# Shaping a minibinder against an ABC transporter's ATP-binding protein

How can a small helical protein grip a surface where aromatic and aliphatic side chains lie among charges and exposed backbone? It has to cover the oily patches without stranding the polar groups beside them. That is the problem posed by our target, the ABC transport system ATP-binding protein of Hypnocyclicus thermotrophus. Every structure here is computed, and each mutation's effect is inferred from how a model rates the interface, not from measurement.

The target sequence: MYNKIGDDMENIIKIENLNLTLNNKWIFKNFNLSLNKNEKILLNSKSGSGKTTLLNIIFGFFYIDSDVYINNNKLNSKNIEKIRENISYIPQNIFFQTMKVIEFIEYIFSLKQYRKKELDILKLEKYLEIFQLDKDILNNFTNKLSGGEKQRLMLIITILLDKDIWLLDEPTSAIDSETKKKVIENILKLDKTMIIVSHDKEWLEYESIKIISW

Our starting binder, 91 residues long: MTKEEKFKAYQDIYQTIFLLVEEVKEELKEARKKNGDENNEEIQKLKAELNKAEQVKFAVDYAVRYLPDDPKVEKIIEKLREAIQKLLEAR

The predicted pose of the binder on its target:
Amino acid sequence: MYNKIGDDMENIIKIENLNLTLNNKWIFKNFNLSLNKNEKILLNSKSGSGKTTLLNIIFGFFYIDSDVYINNNKLNSKNIEKIRENISYIPQNIFFQTMKVIEFIEYIFSLKQYRKKELDILKLEKYLEIFQLDKDILNNFTNKLSGGEKQRLMLIITILLDKDIWLLDEPTSAIDSETKKKVIENILKLDKTMIIVSHDKEWLEYESIKIISW
Amino acid sequence: MTKEEKFKAYQDIYQTIFLLVEEVKEELKEARKKNGDENNEEIQKLKAELNKAEQVKFAVDYAVRYLPDDPKVEKIIEKLREAIQKLLEAR
């Protein structure tokens, strides 16, 4: 009979013996990573150390010889669609197709991989208020948003999509310090597995974050 | 196009444009060390190259996230490869 405690310790993300060089520079050498459900890690390494590369490996953008497992599914062409259905990846440079913000949100929720989720307008409005965005932003065009407004909006969309695994690349870098603290606090309350790339010291104020360096 | 072919094609395309973007960024950094004038012809050329490369990288990312089941995936991949080829030829 399998031990109940062992089930609780099952890895949601597992990377085994990752080795990678880019431009003759070692980015990863014998790198291993294990994350359990709802663990939140901050990648704390020097600029150019491969933090974004690690997120891209997990999302399946890079070929590697090493094994990567997401929810016990090996990362490969057979499983990639299933794997990506459970991952929200916020890239460092956020691109929104030019349209009204509310229409962009509705478009995201109309996509095949997300149609199990209804757009919860009350929850949207709640998080707009929590993240200090005026409700009138919904009637603005996406190309008129500031960097900090784009970051907060993308985080709200990610909350509403409610996927289990979040890959966040500099998700708060353009947000003012007061608003940033409120955003981070509300993000970290969520029962989500997170890998965070950030230079913002505000993430370090929370005991729930595990720091990983290489 | 099979799932395997699509997956591999997007990996090849993304890795190629990712590395090109990083290469241009490094060249721009080195050019700025040599010449502090942003109006320098080499710096301006590198900034334009970086902007174009970043646009292609965003297009790959967009296709993967928002167009995964598009019936014209083969045409999308062909266009992305052509865009990358143009960037490489301009160098």

The binder meets the target mainly through its first two helices. Each round mutates the best design so far, the incumbent, and is judged against it.

## 1. Phe7 to Ile and Tyr66 to Ile

We begin with an aromatic residue on each binder helix. Phe7, on the first, rests against the target's Gly60, Asn76, Ser77 and Ile80. Tyr66, on the second, lies against the target's Ile108 and Leu111.

Predicted binding is much weaker, and the model cannot place the binder reliably. A branched side chain may be a poor substitute for a flat ring, but we cannot tell which mutation is responsible.

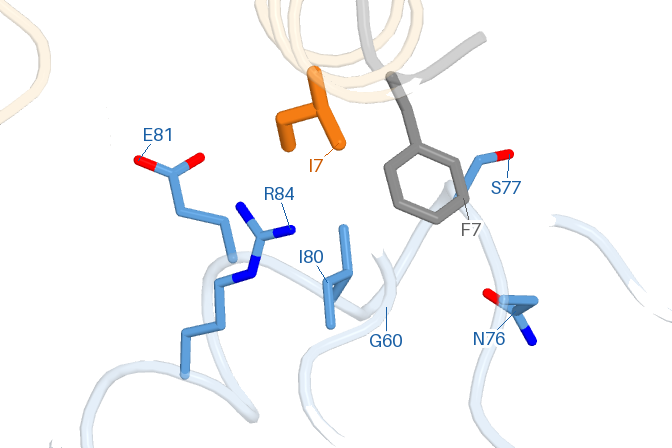
Phe7 to Ile near the target's Gly60, Asn76, Ser77 and Ile80, with the old side chain gray, the new one orange and target residues blue. Each close-up shows one of several predicted models, with close polar atoms joined by dashes; only those that persist from model to model count as bonds in the text.

## 2. Phe7 to Leu

Now Phe7 changes alone, at the same spot beside the target's Gly60 and Ile80.

The mutation is predicted to be strongly deleterious, again leaving no trustworthy pose. Leucine is hydrophobic and comfortable in a helix, so this site probably calls for something more specific: the size and shape of the phenyl ring.

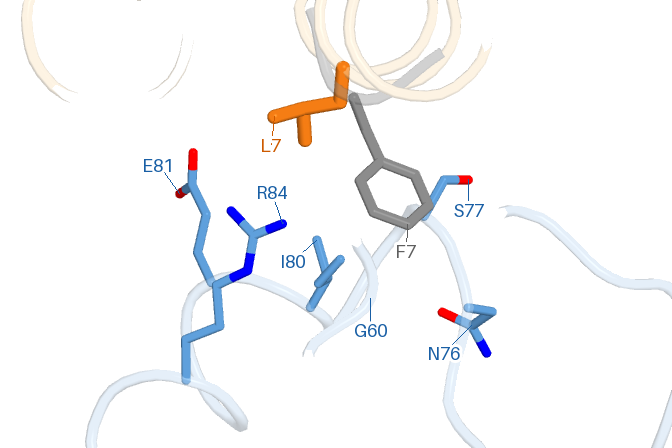
Phe7 to Leu, with the target's Gly60, Asn76, Ser77 and Ile80.

## 3. Lys3 to Arg and Tyr62 to Glu

The binder's Lys3 forms a salt bridge with the target's Glu81, while its Tyr62, on the second helix, hydrogen-bonds to the target's Gln97.

This pair badly underperforms in silico, and no dependable complex emerges. Arginine preserves the charge, whereas glutamate replaces a ring with an acid. That makes position 62 the likelier culprit, though neither change is isolated.

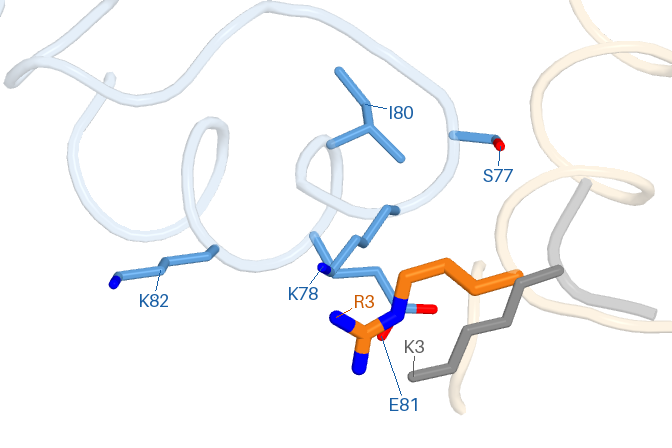
Lys3 to Arg, with the variant laid onto the earlier design's pose, near the target's Ser77 and Glu81.

## 4. Gln55 to Ala and Asp61 to Asn

Both positions lie on the binder's second helix. Gln55 has no lasting partner, and Asp61 only grazes the target's Phe61 and Pro91.

Predicted binding is stronger, and this variant becomes the incumbent. Ala55 meets the target's Phe95, and Asn61 sits against its Phe61 and Tyr89. Nearby, the binder's Glu54 reaches Phe95, its Val64 reaches the target's Phe59, and its Tyr62 gives up Gln97 for the target's Phe104. Removing bulk and charge plausibly lets the helix settle onto this aromatic surface, but the credit belongs to the pair.

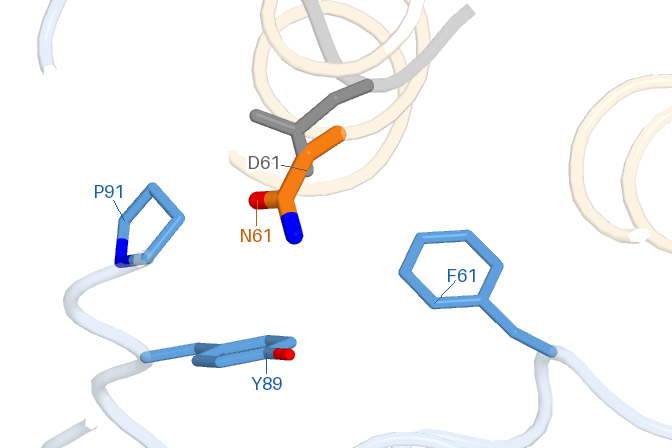
Asp61 to Asn, facing the target's Phe61, Tyr89 and Pro91.

## 5. Glu4 to His

Near the start of the first helix, the binder's Glu4 leans on the target's Ser77.

The mutation is predicted to be neutral, so Glu4 stays. Histidine holds the contact and adds a hydrogen bond to Ser77. At a likely exposed edge, that bond may be worth little more than one to water.

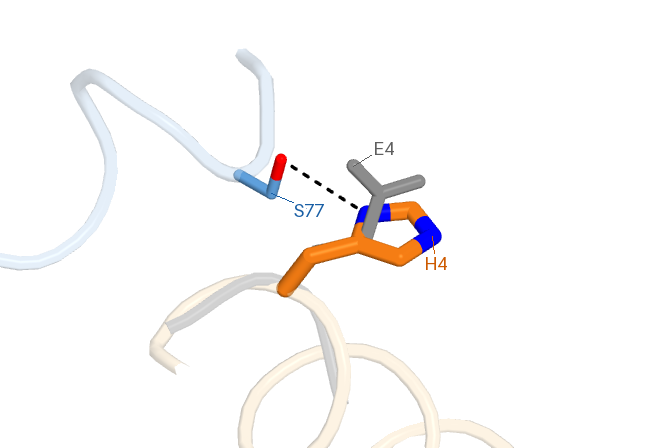
Glu4 to His, beside the target's Ser77.

## 6. Glu54 to Lys

Here we reverse a charge on the second helix, where Glu54 hydrogen-bonds to the target's Asn93 and lies against its Phe95.

The variant is predicted to bind far worse. Lys54 only brushes Asn93 and leaves Phe95, and the binder's Tyr62 loses the target's Phe104. A long, positive side chain seems to disturb how this helix sits.

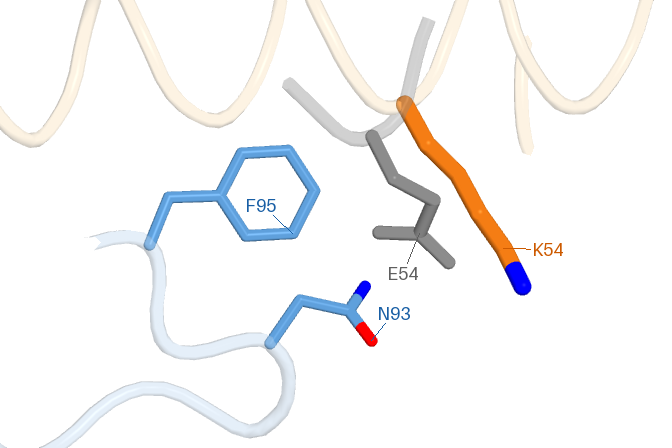
Glu54 to Lys, near the target's Asn93 and Phe95.

## 7. Glu4 to Leu and Asn51 to His

We return to Glu4, next to the target's Ser77, and also mutate the binder's Asn51, which scarcely reaches the target's Phe95.

Together they are predicted to be highly damaging, and the binder's placement becomes uncertain. Leucine cannot hydrogen-bond through its side chain, and histidine adds bulk near Phe95, but such modest original contacts do not explain so large a loss.

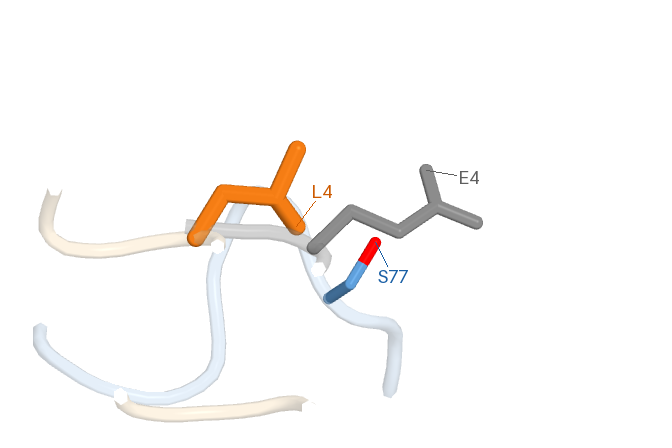
Glu4 to Leu, next to the target's Ser77.

## 8. Tyr14 to Leu

Tyr14, on the binder's first helix, hydrogen-bonds to the target's Asn56 and nestles against its Phe61 and Phe62.

With leucine, predicted binding is far weaker and no convincing pose remains. Tyrosine offers a ring to the aromatic neighbours and a hydroxyl to the polar one. Leucine supplies neither, and either loss could matter.

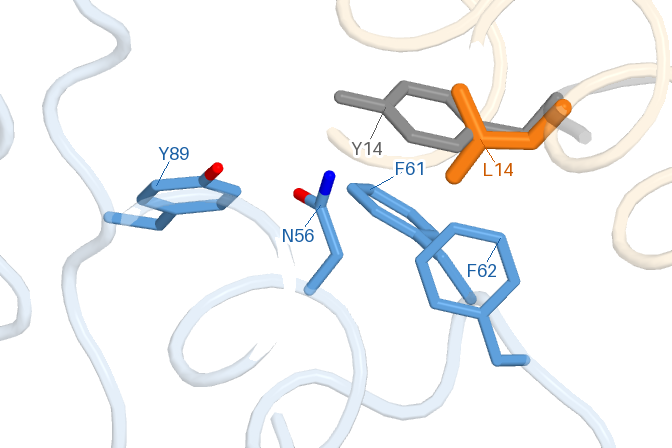
Tyr14 to Leu, among the target's Asn56, Phe61, Phe62 and Tyr89.

## 9. Gln15 to Met and Asn61 to Arg

The binder's Gln15 touches the target's Phe62 and hydrogen-bonds to the backbone of its Tyr63. The binder's Asn61 lies against the target's Phe61 and Tyr89.

The variant underperforms in silico by a wide margin. Met15 touches the target's Leu22 and Phe62 without the hydrogen bond, and Arg61 exchanges Tyr89 for Pro91. Elsewhere, some contacts form, but the binder's Phe7 loses Gly60, Tyr14 loses its bond to Asn56, and Ala55 leaves Phe95. The larger side chains may be shifting the whole binder.

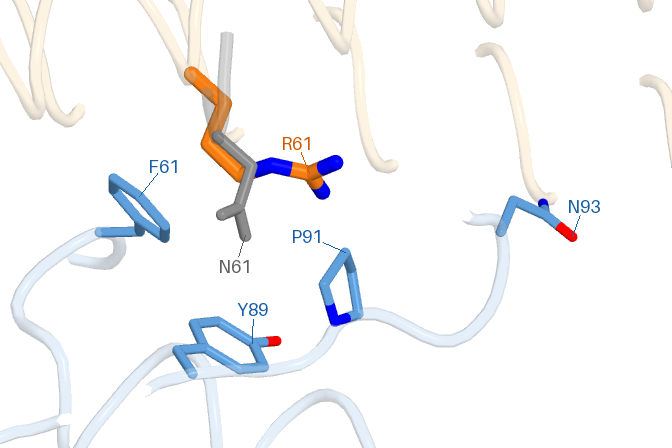
Asn61 to Arg, near the target's Phe61, Tyr89, Pro91 and Asn93.

## 10. Glu54 to Pro and Arg65 to His

On the second helix, Glu54 engages the target's Asn93 and Phe95. Arg65 lies along the target's Phe59 and Tyr89, with its backbone hydrogen-bonded to the target's Gln113.

The combination is predicted to be strongly deleterious. Both new residues keep their neighbours, but the hydrogen bonds to Asn93 and Gln113 disappear. The first helix moves too: the binder's Lys3 takes over the target's Glu81 from Lys6, and Phe7 loses Gly60. Proline may distort the second helix, though histidine could also contribute.

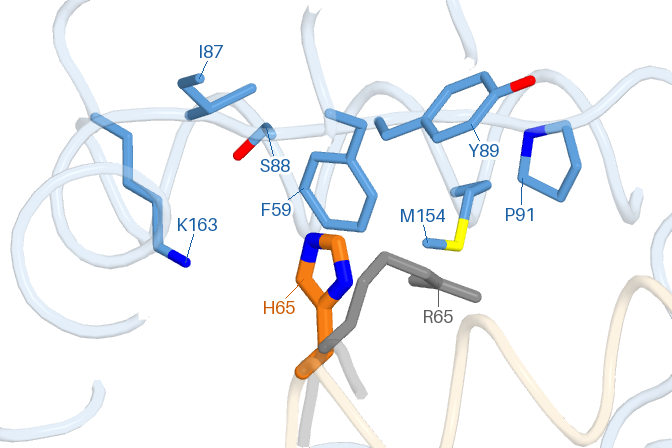
Arg65 to His, with the target's Phe59, Tyr89 and Pro91.

## 11. Lys3 to Gln

In the incumbent, the binder's Lys3 makes only glancing contact with the target's Ser77 and Glu81.

Glutamine is predicted to be tolerated, with no clear gain, so we keep lysine. Gln3 touches Glu81 and hydrogen-bonds to it. A positive charge here appears dispensable, perhaps because the binder's Lys6 already pairs with that glutamate.

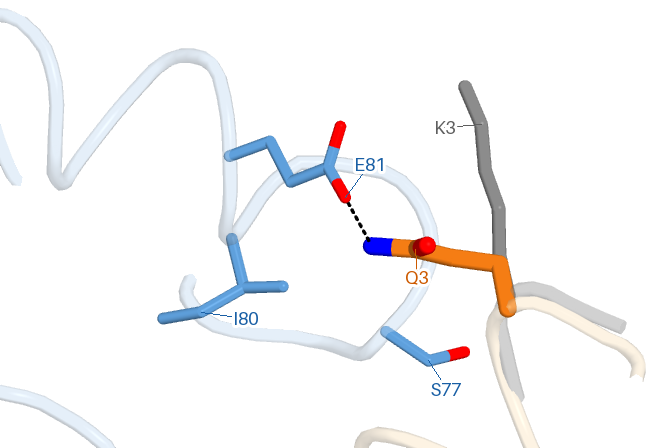
Lys3 to Gln, near the target's Ser77, Ile80 and Glu81.

## 12. Gln11 to Arg

Gln11, on the binder's first helix, hydrogen-bonds to the backbone of the target's Gly60 and Phe62 while touching its Phe61 and Tyr63.

The arginine variant is predicted to bind much worse, and the model finds no reliable arrangement. A glutamine amide can both donate and accept hydrogen bonds. Arginine is longer and its side chain only donates, so it probably cannot match this loop.

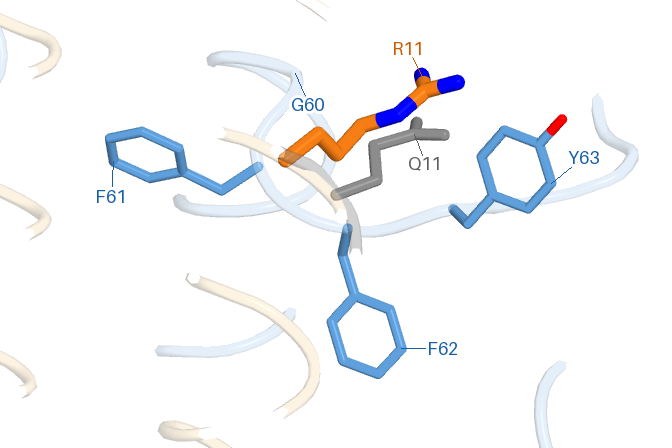
Gln11 to Arg, along the target's Gly60, Phe61, Phe62 and Tyr63.

## 13. Leu19 to Asn and Tyr66 to Phe

The binder's Leu19 skims the target's Leu22 and Asn23. Its Tyr66 sits among the target's Ile108, Leu111 and Tyr114, with a backbone hydrogen bond to Gln113.

Predicted binding is essentially unchanged, and the incumbent stands. Asn19 finds no steady partner, while Phe66 keeps all of tyrosine's contacts. Unless the effects cancel, position 19 matters little and the hydroxyl at 66 is optional.

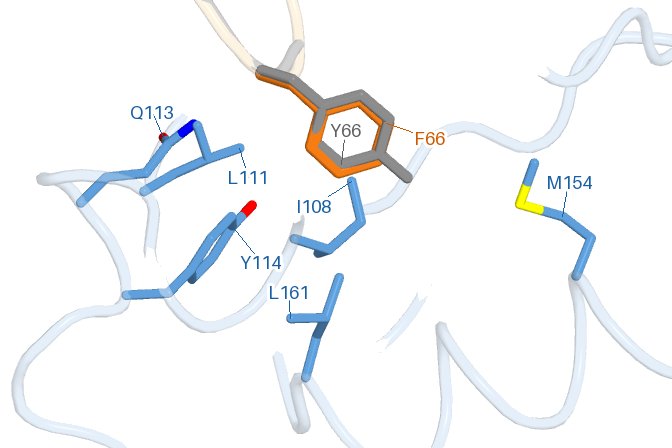
Tyr66 to Phe, among the target's Ile108, Leu111, Gln113 and Tyr114.

## 14. Ala55 to Leu and Val64 to Met

Two small residues on the second helix grow. Ala55 touches the target's Phe95, and Val64 fits against its Phe59, Phe61 and Arg84.

The pair is predicted to be very damaging. Leu55 makes no lasting contact, and Met64 retains only Phe61. The binder's Glu54 also loses Phe95, and its Phe7 loses Gly60. Extra bulk at one or both positions likely props the helix away from the surface.

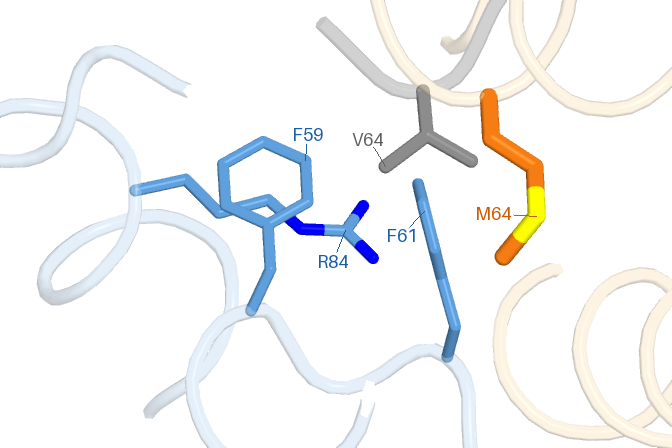
Val64 to Met, facing the target's Phe59, Phe61 and Arg84.

## 15. Arg65 to Gln

This time Arg65 changes alone. It contacts the target's Phe59 and Tyr89, and its backbone bonds to Gln113.

Glutamine outperforms arginine in silico, giving us a new incumbent. Gln65 keeps those interactions and hydrogen-bonds to the backbone of Tyr89, as arginine did in the starting design. The binder's Tyr62 gains the target's Ile108, although Phe58 loses Asn93 and Asn61 loses Tyr89. A neutral amide may satisfy this strand without the cost of burying a charge.

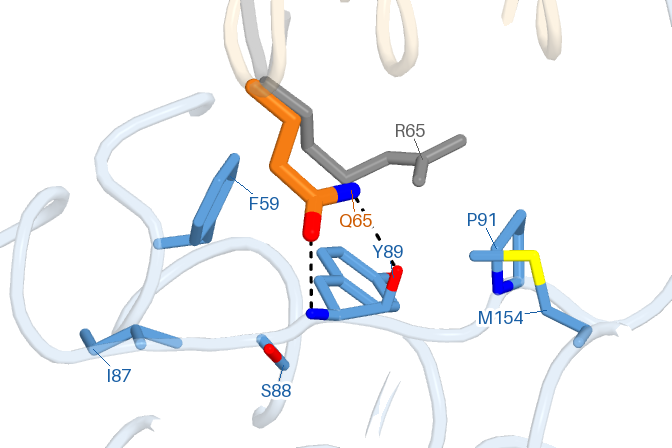
Arg65 to Gln, with the target's Phe59, Ile87, Ser88 and Tyr89.

## 16. Gln15 to Ser and Glu54 to Ala

The binder's Gln15 rests on the target's Phe62, and its Glu54 hydrogen-bonds to the target's Asn93 while touching Phe95.

Shortening both is predicted to be neutral, and neither mutation is carried forward. Ser15 still meets Phe62, and Ala54 still meets Phe95. The Asn93 bond thus looks expendable, suggesting that lysine's earlier trouble came from its own charge or length.

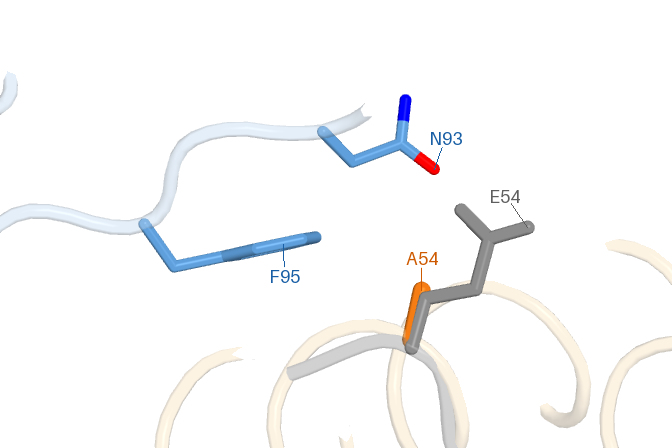
Glu54 to Ala, beside the target's Asn93 and Phe95.

## 17. Phe7 to Tyr and Tyr14 to Leu

On the first helix, Phe7 contacts the target's Gly60, Asn76, Ser77 and Ile80, and Tyr14 engages its Asn56, Phe61 and Phe62.

Predicted binding drops sharply. Tyr7 keeps only Ser77 and Ile80, Leu14 keeps only Phe61, and the binder's Gln11 loses its bond to the target's Gly60. Leucine at 14 was already predicted to be damaging alone, so we cannot judge tyrosine at 7 separately.

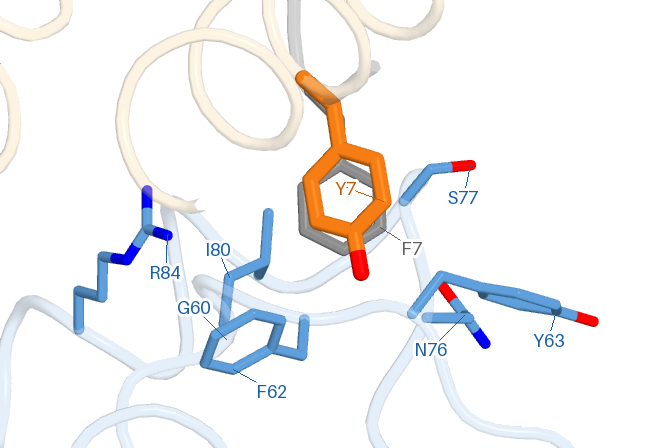
Phe7 to Tyr, near the target's Gly60, Asn76, Ser77 and Ile80.

## What this target wants

The best design comes from round 15 and carries Gln55 to Ala, Asp61 to Asn and Arg65 to Gln. It is predicted to bind far better than the starting design, with a confidently modelled interface.

Its sequence: MTKEEKFKAYQDIYQTIFLLVEEVKEELKEARKKNGDENNEEIQKLKAELNKAEAVKFAVNYAVQYLPDDPKVEKIIEKLREAIQKLLEAR

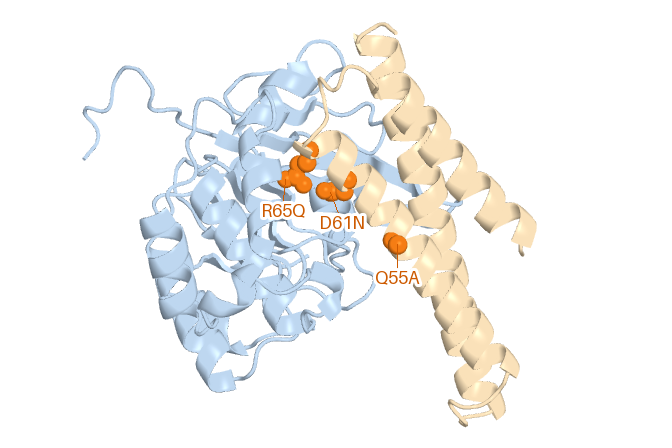
The whole final complex, with the target pale blue, the binder pale orange and side chains that differ from the start as orange spheres.

On the binder's first helix, the predictions favor phenylalanine at 7, glutamine at 11 and tyrosine at 14, whose rings and hydrogen bonds complement the target's loop from Gly60 to Tyr63 and its surroundings. Binder positions 3, 4, 15 and 19 accept some polar substitutions.

On the second helix, they favor small residues at 55 and 64, neutral amides at 61 and 65, and aromatic rings at 62 and 66 facing the target's Phe104, Ile108 and Leu111. Of these, only position 65 was tested alone. The binder's Phe58, never mutated, covers the target's Pro91, Ile94 and Phe95.

The predictions argue against leucine at 7 or 14, arginine at 11 and lysine at 54, and less directly against proline or added bulk along the second helix. Overall, they favor a close fit to the target's aromatic surface, with uncharged amides to meet its exposed backbone.